Q: The target is ribonuclease P protein component from Bacteroidota: MNSQHLPKNMRVRGLKAVHTLFDLGESFFIHPFRVVYVYRGGESLQPVRLLVSVSRRNFRRAVDRNVLKRRIKEGWRKNIGPETEKLKNMDVGLIYVSKKIEQYSSIEDKIIQIIERLNHLNEGSQ
The starting nanobody, numbered sequentially along its chain, is: DVQLQESGGGLVQAGGSLRLSCAASGSIADFLAVGWWRQAPGKEREFVARIIDGGSIYLADSVKGRFTISIDSAENTLALQMNRLKPEDTAVYYCFAMDAFNYWGQGTQVTVSS

A model of the two together, with the target as the first chain:
């Protein structure tokens, strides 16, 4: 299934990066998501990168997990833009924890809230 | 609602082997991440090994080549096989799991005598 629209440089990739996100990441909840985030080191500004995970405990069928992953990635892609410049050098994990397959509009609304909250967290770091 | 129980700790001579197990109140394979951490007396808890959803395995450099992490589907347990043990491996070993929340076991003591 070739459903991903995010460029490779906007996806969390590699064992070390994924480990760092889960080891050192801070988190918060905006239902249906647990959001995990960490700043990665480096001297040049790089775009925000995304990892999407859907709980196998809640969704046994790969078809259902893939539908959710596609909706989440699309909602993220459509709402990452110039106003998210403050998210540079951040790795973000969106972990879907609901037992229901939420509609795209609901998922997108929450992703917008997540992006706004992440932008607000960065204001203190400037 | 998630409970983790470690077993298999004990006293072993340097160069020896030990196998730790962690049982979970749900399917161990279905967590986003599962793994092992350890804490030696007077030190901070440190990462040992992790399996992340999709089967990606990450080991701390200090145990690479000596420790193996795996999920035993038949027993529904997370295992840590520890070979060529050194006195510096002496610690309380904690099972760790993550999904919506972080879950920790109560720990099992591993003591490696020289």
């Amino acid at each position: 299934m070739n459903s991903q629209h995010l460029p490779k440089n906007m996806r969390v990739r590699g064992l070390k990066a994924v480990h760092t996100l889960f080891d050192l990441g801070e988190s918060f909840f905006i239902h249906p998501f647990r959001v995990v985030y960490v700043y990665r080191g480096g001297e040049s500004l790089q775009p925000v990168r995304l990892l999407v995970s859907v709980s196998r405990r809640n969704f046994r069928r790969a078809v259902d997990r893939n539908v959710l992953k596609r909706r989440i990635k699309e909602g993220w892609r459509k709402n990452i833009g110039p106003e998210t410049e403050k998210l540079k050098n951040m790795d973000v994990g969106l972990i879907y924890v609901s037992k229901k397959i939420e509609q795209y509009s609901s998922i997108e609304d929450k992703i917008i809230q997540i992006i706004e909250r992440l932008n607000h967290l960065n204001e203190g770091s400037q | 609602d998630v409970q983790l129980q470690e077993s298999g700790g004990g006293l072993v001579q340097a160069g020896g082997s030990l196998r730790l197990s962690c049982a979970a109140s749900g399917s161990i394979a279905d967590f986003l991440a599962v793994g092992w951490w350890r804490q030696a007396p007077g030190k901070e808890r440190e990462f040992v090994a992790r399996i992340i959803d999709g089967g990606s395995i990450y080991l701390a450099d200090s145990v690479k080549g000596r420790f193996t992490i795996s999920i035993d589907s038949a027993e529904n347990t997370l295992a840590l096989q520890m070979n060529r043990l050194k006195p510096e491996d002496t610690a309380v070993y904690y099972c760790f799991a993550m999904d919506a929340f972080n879950y920790w076991g109560q720990g099992t003591q591993v003591t490696v005598s020289s």

A: All structures and binding effects here are computed from models, not measured.

Q: In the binder's CDR3, Asn102 hydrogen-bonds to target Arg34. What does Asn102Phe do?

A: The modelled interaction gets much weaker, and no reliable pose emerges. Phenylalanine cannot accept that hydrogen bond, which probably makes it a poor partner for the arginine.

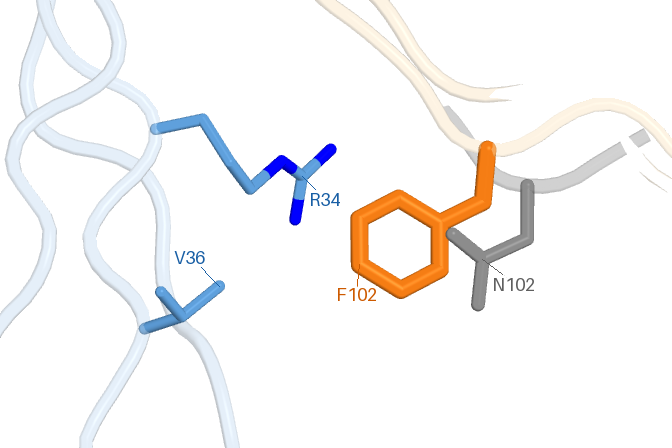
Asn102Phe beside target Arg34 and Val36, with the old side chain gray, the new one orange and target residues blue. Dashes in these pictures mark polar contacts in a single prediction; only those that persist from model to model count as bonds in the text.

Q: Binder Ala100 touches target Val97, and its backbone hydrogen-bonds to Arg34. How does Ala100Val fare?

A: It is a poorer predicted binder. Its placement is uncertain, but a branched side chain may be too bulky here.

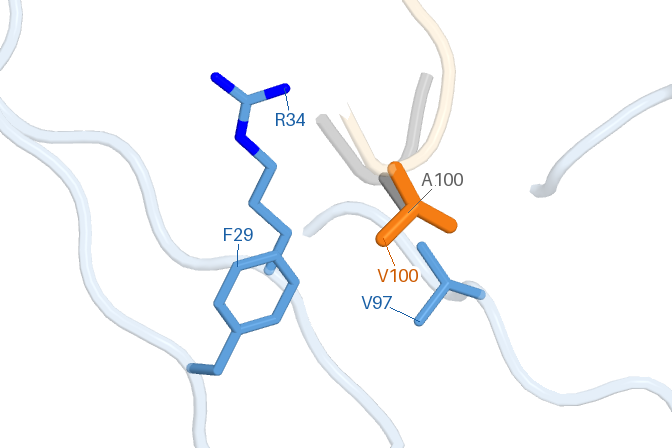
Ala100Val with target Phe29, Arg34 and Val97.

Q: In CDR1, Phe31 lies against target Arg57. What about Phe31Ala?

A: This candidate is less likely to bind, by the model, and has no dependable pose. An aromatic ring offers arginine a broad surface that a methyl group presumably cannot replace.

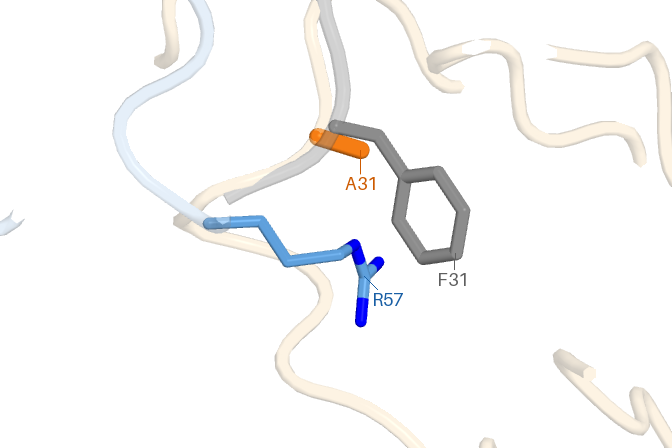
Phe31Ala with target Arg57.

Q: Suppose Asn102, the hydrogen-bond partner of target Arg34, is replaced through Asn102Asp.

A: The modelled interaction gets stronger, making this the current lead. Asp102 forms a salt bridge with Arg34, so the likely benefit is a complementary charge in nearly the same shape.

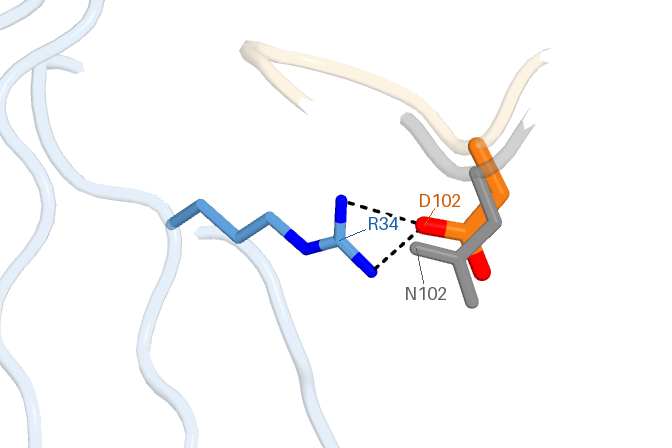
Asn102Asp with target Arg34.

Q: Tyr58 in CDR2 rests on target Leu15 and His19. What follows from Tyr58His?

A: Predicted binding weakens. His58 keeps only the His19 contact, and binder Asp99 loses its hydrogen bond to target Ser55. The smaller ring may cover this helix less well.

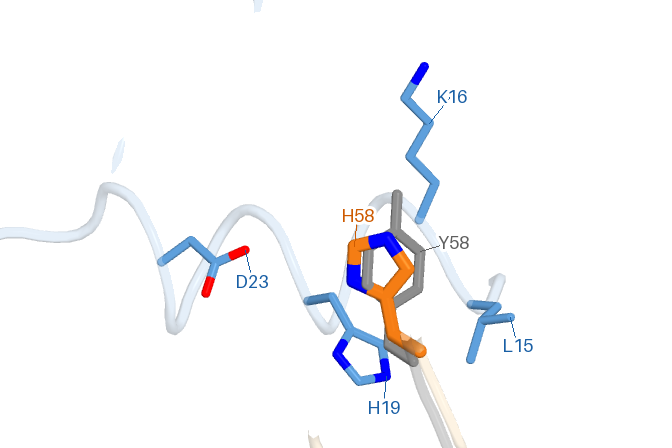
Tyr58His with target Leu15, Lys16, His19 and Asp23.

Q: In the current lead, Ala100 touches just target Val97. And Ala100Glu?

A: The result is a poorer predicted binder. Glu100 still meets Val97, but its charge finds no partner. Together with the valine result, this suggests a site suited to a small residue.

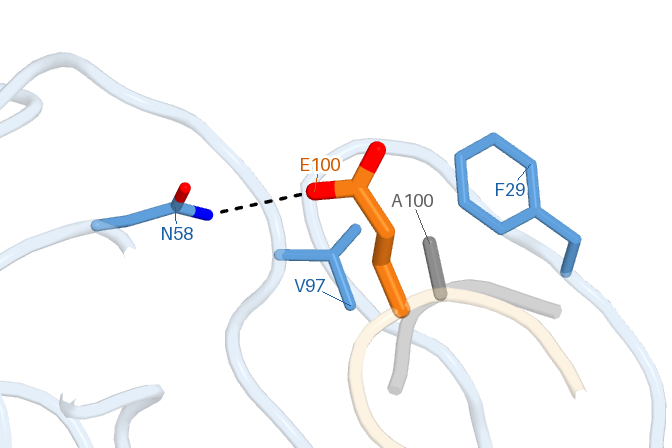
Ala100Glu with target Phe29, Asn58 and Val97.

Q: Binder Gly54 only grazes target Arg56. Does Gly54Ala matter?

A: The prediction is essentially unchanged, and the current lead stays. Alanine also just brushes Arg56, so the extra methyl seems to have little to engage.

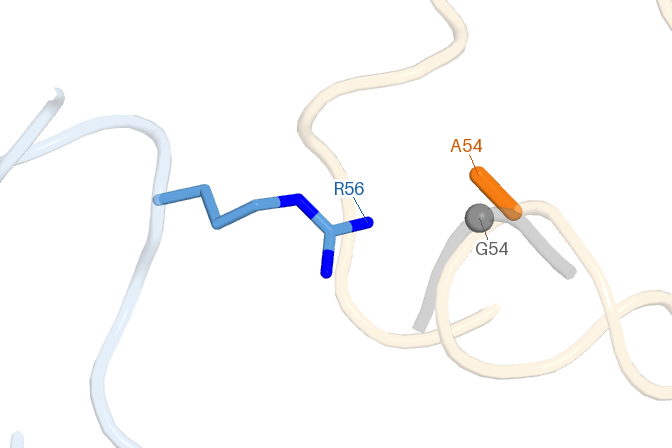
Gly54Ala with target Arg56.

Q: Ala33 in CDR1 has no consistent contact with the target. What happens with Ala33Val?

A: The modelled interaction gets much stronger, and this becomes the current lead. Val33 reaches target Phe22, probably filling a hydrophobic gap beside the ring. That apparently outweighs the loss of binder Asp99's hydrogen bond to target Ser55.

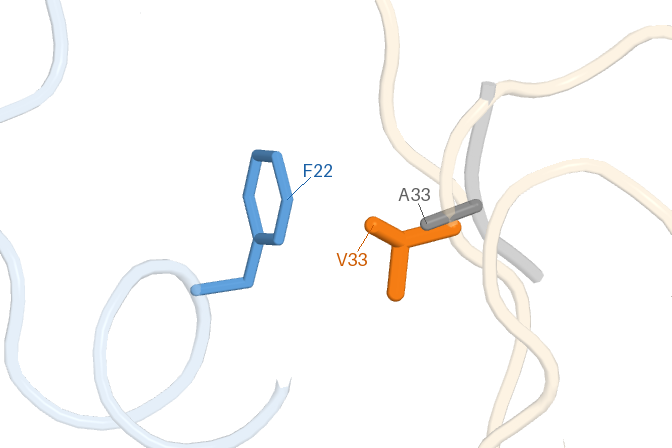
Ala33Val with target Phe22.

Q: Tyr58 now contacts only target His19. How does Tyr58His do in this setting?

A: It is far less likely to bind, by the model. His58 still touches His19, but the binder residues around that histidine rearrange: Phe47 loses contact, Arg50 trades its hydrogen bond for packing, Ile52 makes contact and Ser56 adds a hydrogen bond. Tyrosine may help hold the more favorable arrangement.

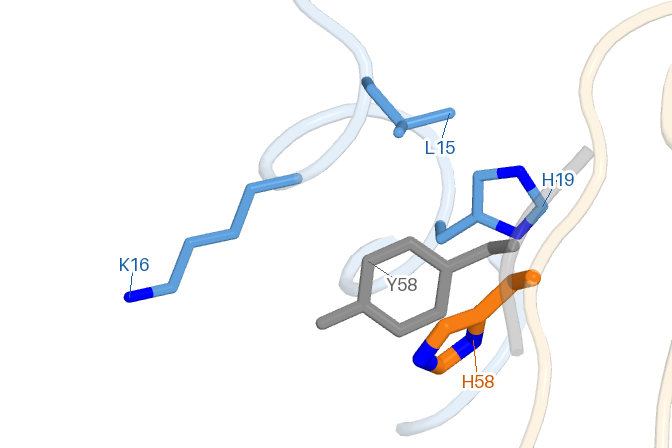
Tyr58His with target Leu15, Lys16 and His19.

Q: And Tyr58Val, at that same contact with target His19?

A: It makes a much poorer predicted binder. Val58 touches both Leu15 and His19, so the contacts alone do not explain the drop. Tyrosine's particular shape or hydroxyl may matter.

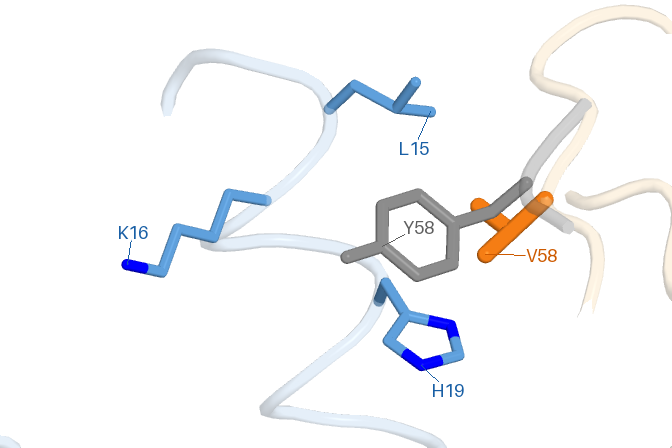
Tyr58Val with target Leu15, Lys16 and His19.

Q: Asp99 in CDR3 lies against target Arg57, forms a salt bridge with it, and hydrogen-bonds through its backbone to Arg34. What does Asp99Glu bring?

A: The candidate is more likely to bind, by the model, and takes over as the current lead. Glu99 keeps the salt bridge and backbone bond, while its packing shifts to target Ser55, with which it also hydrogen-bonds. Binder Met98 gains contact with target Ile95. The extra methylene plausibly lets the acid reach both polar partners.

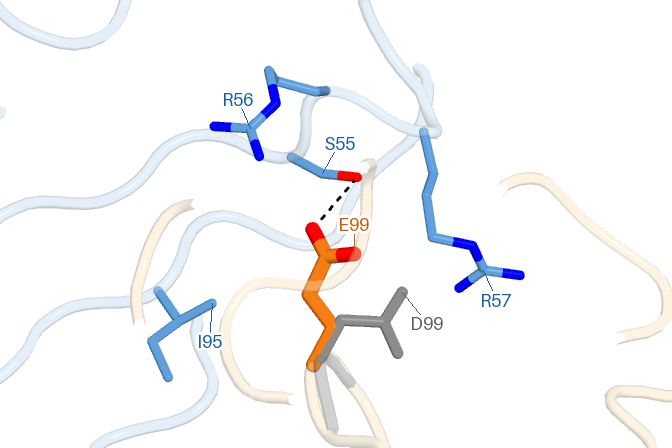
Asp99Glu with target Ser55, Arg56, Arg57 and Ile95.

Q: Ile52 in CDR2 nestles against target Val18 and Phe22. What comes of Ile52Phe?

A: The modelled interaction gets far weaker. Phe52 adds Leu15 and His19 to those contacts, but binder Met98 loses target Ile95. The large ring may disturb the fit nearby, so touching more residues need not help.

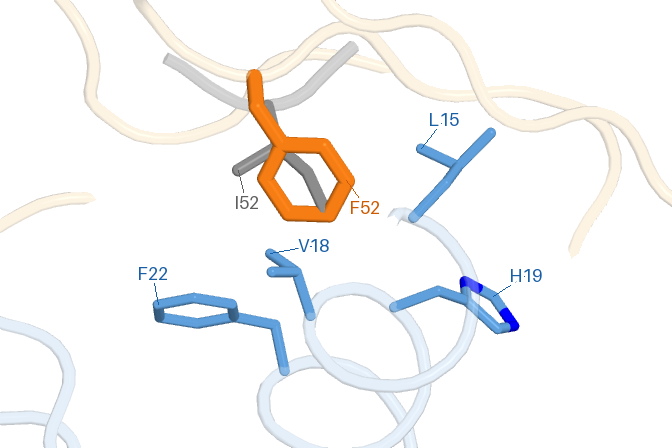
Ile52Phe with target Leu15, Val18, His19 and Phe22.

Q: Binder Arg50 hydrogen-bonds to target His19 and sits against Asp23 in a salt bridge. What about Arg50Lys?

A: That gives a poorer predicted binder. Lys50 leaves Asp23 and settles on His19, hydrogen-bonding to its side chain and backbone, while Met98 again loses target Ile95. Positive charge alone evidently does not preserve the surrounding fit.

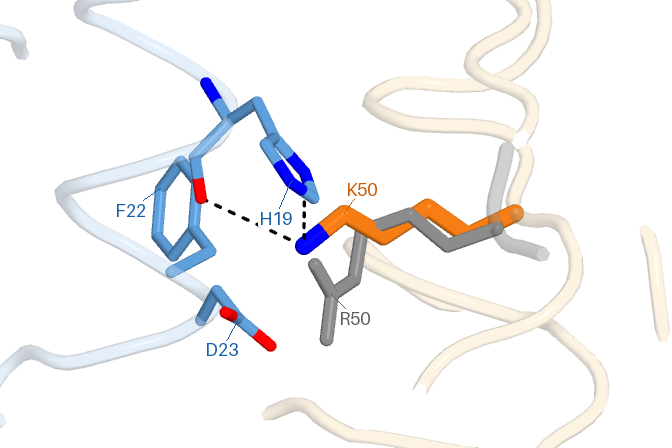
Arg50Lys with target His19, Phe22 and Asp23.

Q: Phe31 rests on target Arg57, and Val33 on Phe22. How do Phe31Asp and Val33Leu fare together?

A: The pair is much less likely to bind, by the model. Asp31 forms a salt bridge with Arg57, and Leu33 still touches Phe22. Binder Ser27 and Asp53 gain backbone hydrogen bonds to Arg57 and Arg56, respectively, but the Arg50 bond to target His19 and the Met98 contact with Ile95 disappear. The missing ring or crowding by leucine could be responsible, and this candidate cannot separate them.

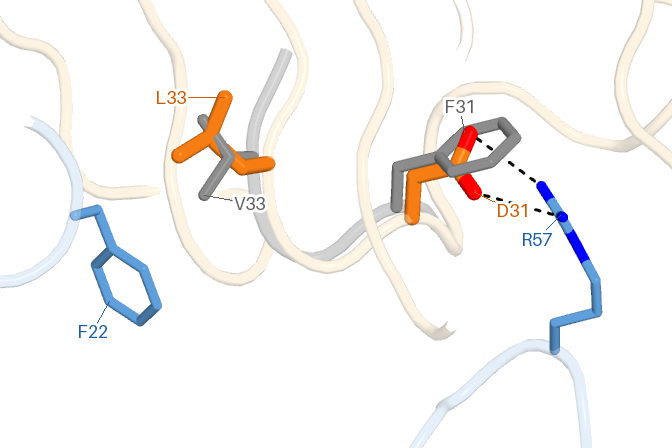
Phe31Asp and Val33Leu with target Phe22 and Arg57.

Q: Arg50 engages target His19 and Asp23, while binder Gly55 has no stable contact. What of Arg50Glu with Gly55Lys?

A: The modelled interaction gets stronger, so both replacements enter the current lead. Glu50 hydrogen-bonds to His19 but puts a like charge near Asp23, and Lys55 makes no lasting contact. Binder Trp37 now touches Asp23, and Phe31 and Asp53 gain backbone hydrogen bonds to target Arg56, while Ala100 loses its backbone bond to Arg34. These shifts may offset the repulsion, but the contacts give no clear explanation, and neither replacement can be credited alone.

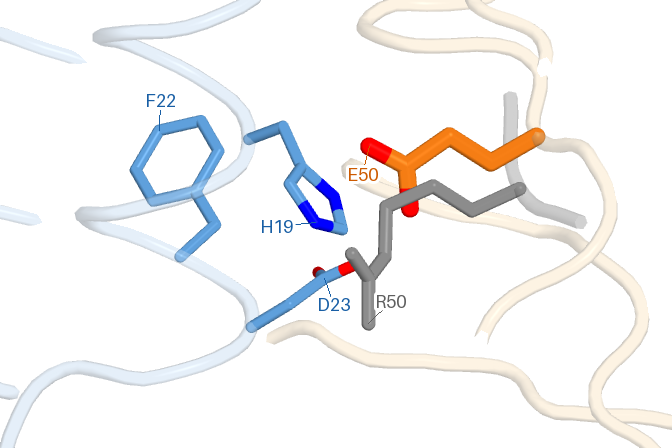
Arg50Glu with target His19, Phe22 and Asp23.

Q: Tyr58 now spans target Leu15, Lys16 and His19. What does Tyr58Trp do?

A: It is a poorer predicted binder. Trp58 touches the same residues, so the contacts leave the cause open. Like histidine and valine, it may simply fit this surface less well than tyrosine.

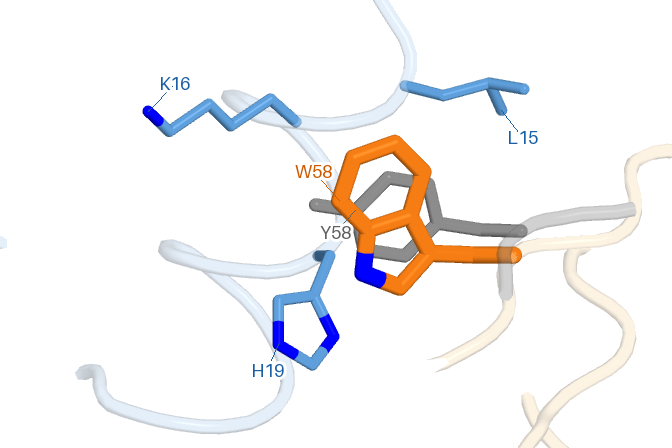
Tyr58Trp with target Leu15, Lys16 and His19.

Q: Which design comes out best overall?

A: The one carrying Ala33Val, Arg50Glu, Gly55Lys, Asp99Glu and Asn102Asp. It is a far better predicted binder than the start, with a confidently modelled interface. Its sequence is: DVQLQESGGGLVQAGGSLRLSCAASGSIADFLVVGWWRQAPGKEREFVAEIIDGKSIYLADSVKGRFTISIDSAENTLALQMNRLKPEDTAVYYCFAMEAFDYWGQGTQVTVSS

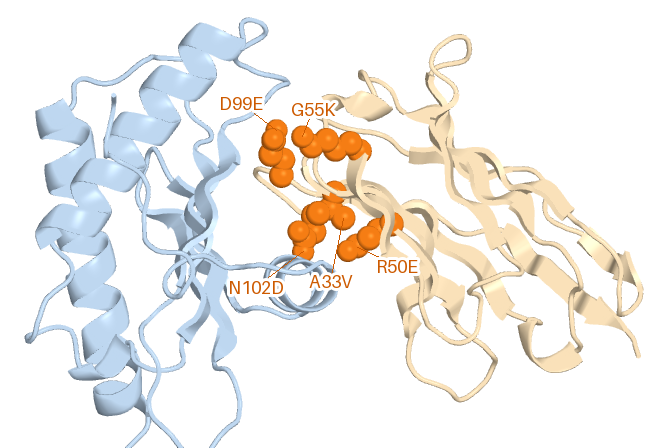
The whole final complex, with the target pale blue, the binder pale orange and side chains that differ from the start as orange spheres.

Q: What does this target want from a binder?

A: The predictions favor a snug hydrophobic patch around target Phe22, made by binder Leu32, Val33, Ile52 and Met98, with valine at 33 giving the standout gain. Along the same target helix, they favor tyrosine at 58 and retain a hydrogen bond from position 50 to His19, whose preferred charge is unresolved.

Around the target's arginines, they favor well-placed acids: Asp102 pairs with Arg34, and Asp30 with Arg56 and Arg60. Glu99 reaches target Ser55, although its salt bridge to Arg57 is absent from the final model. Against Arg57, the aromatic Phe31 appears worth keeping.

They disfavor enlarging Ala100 or Ile52, trimming Phe31, placing phenylalanine at 102 or lysine at 50, and exchanging Tyr58 for histidine, valine or tryptophan.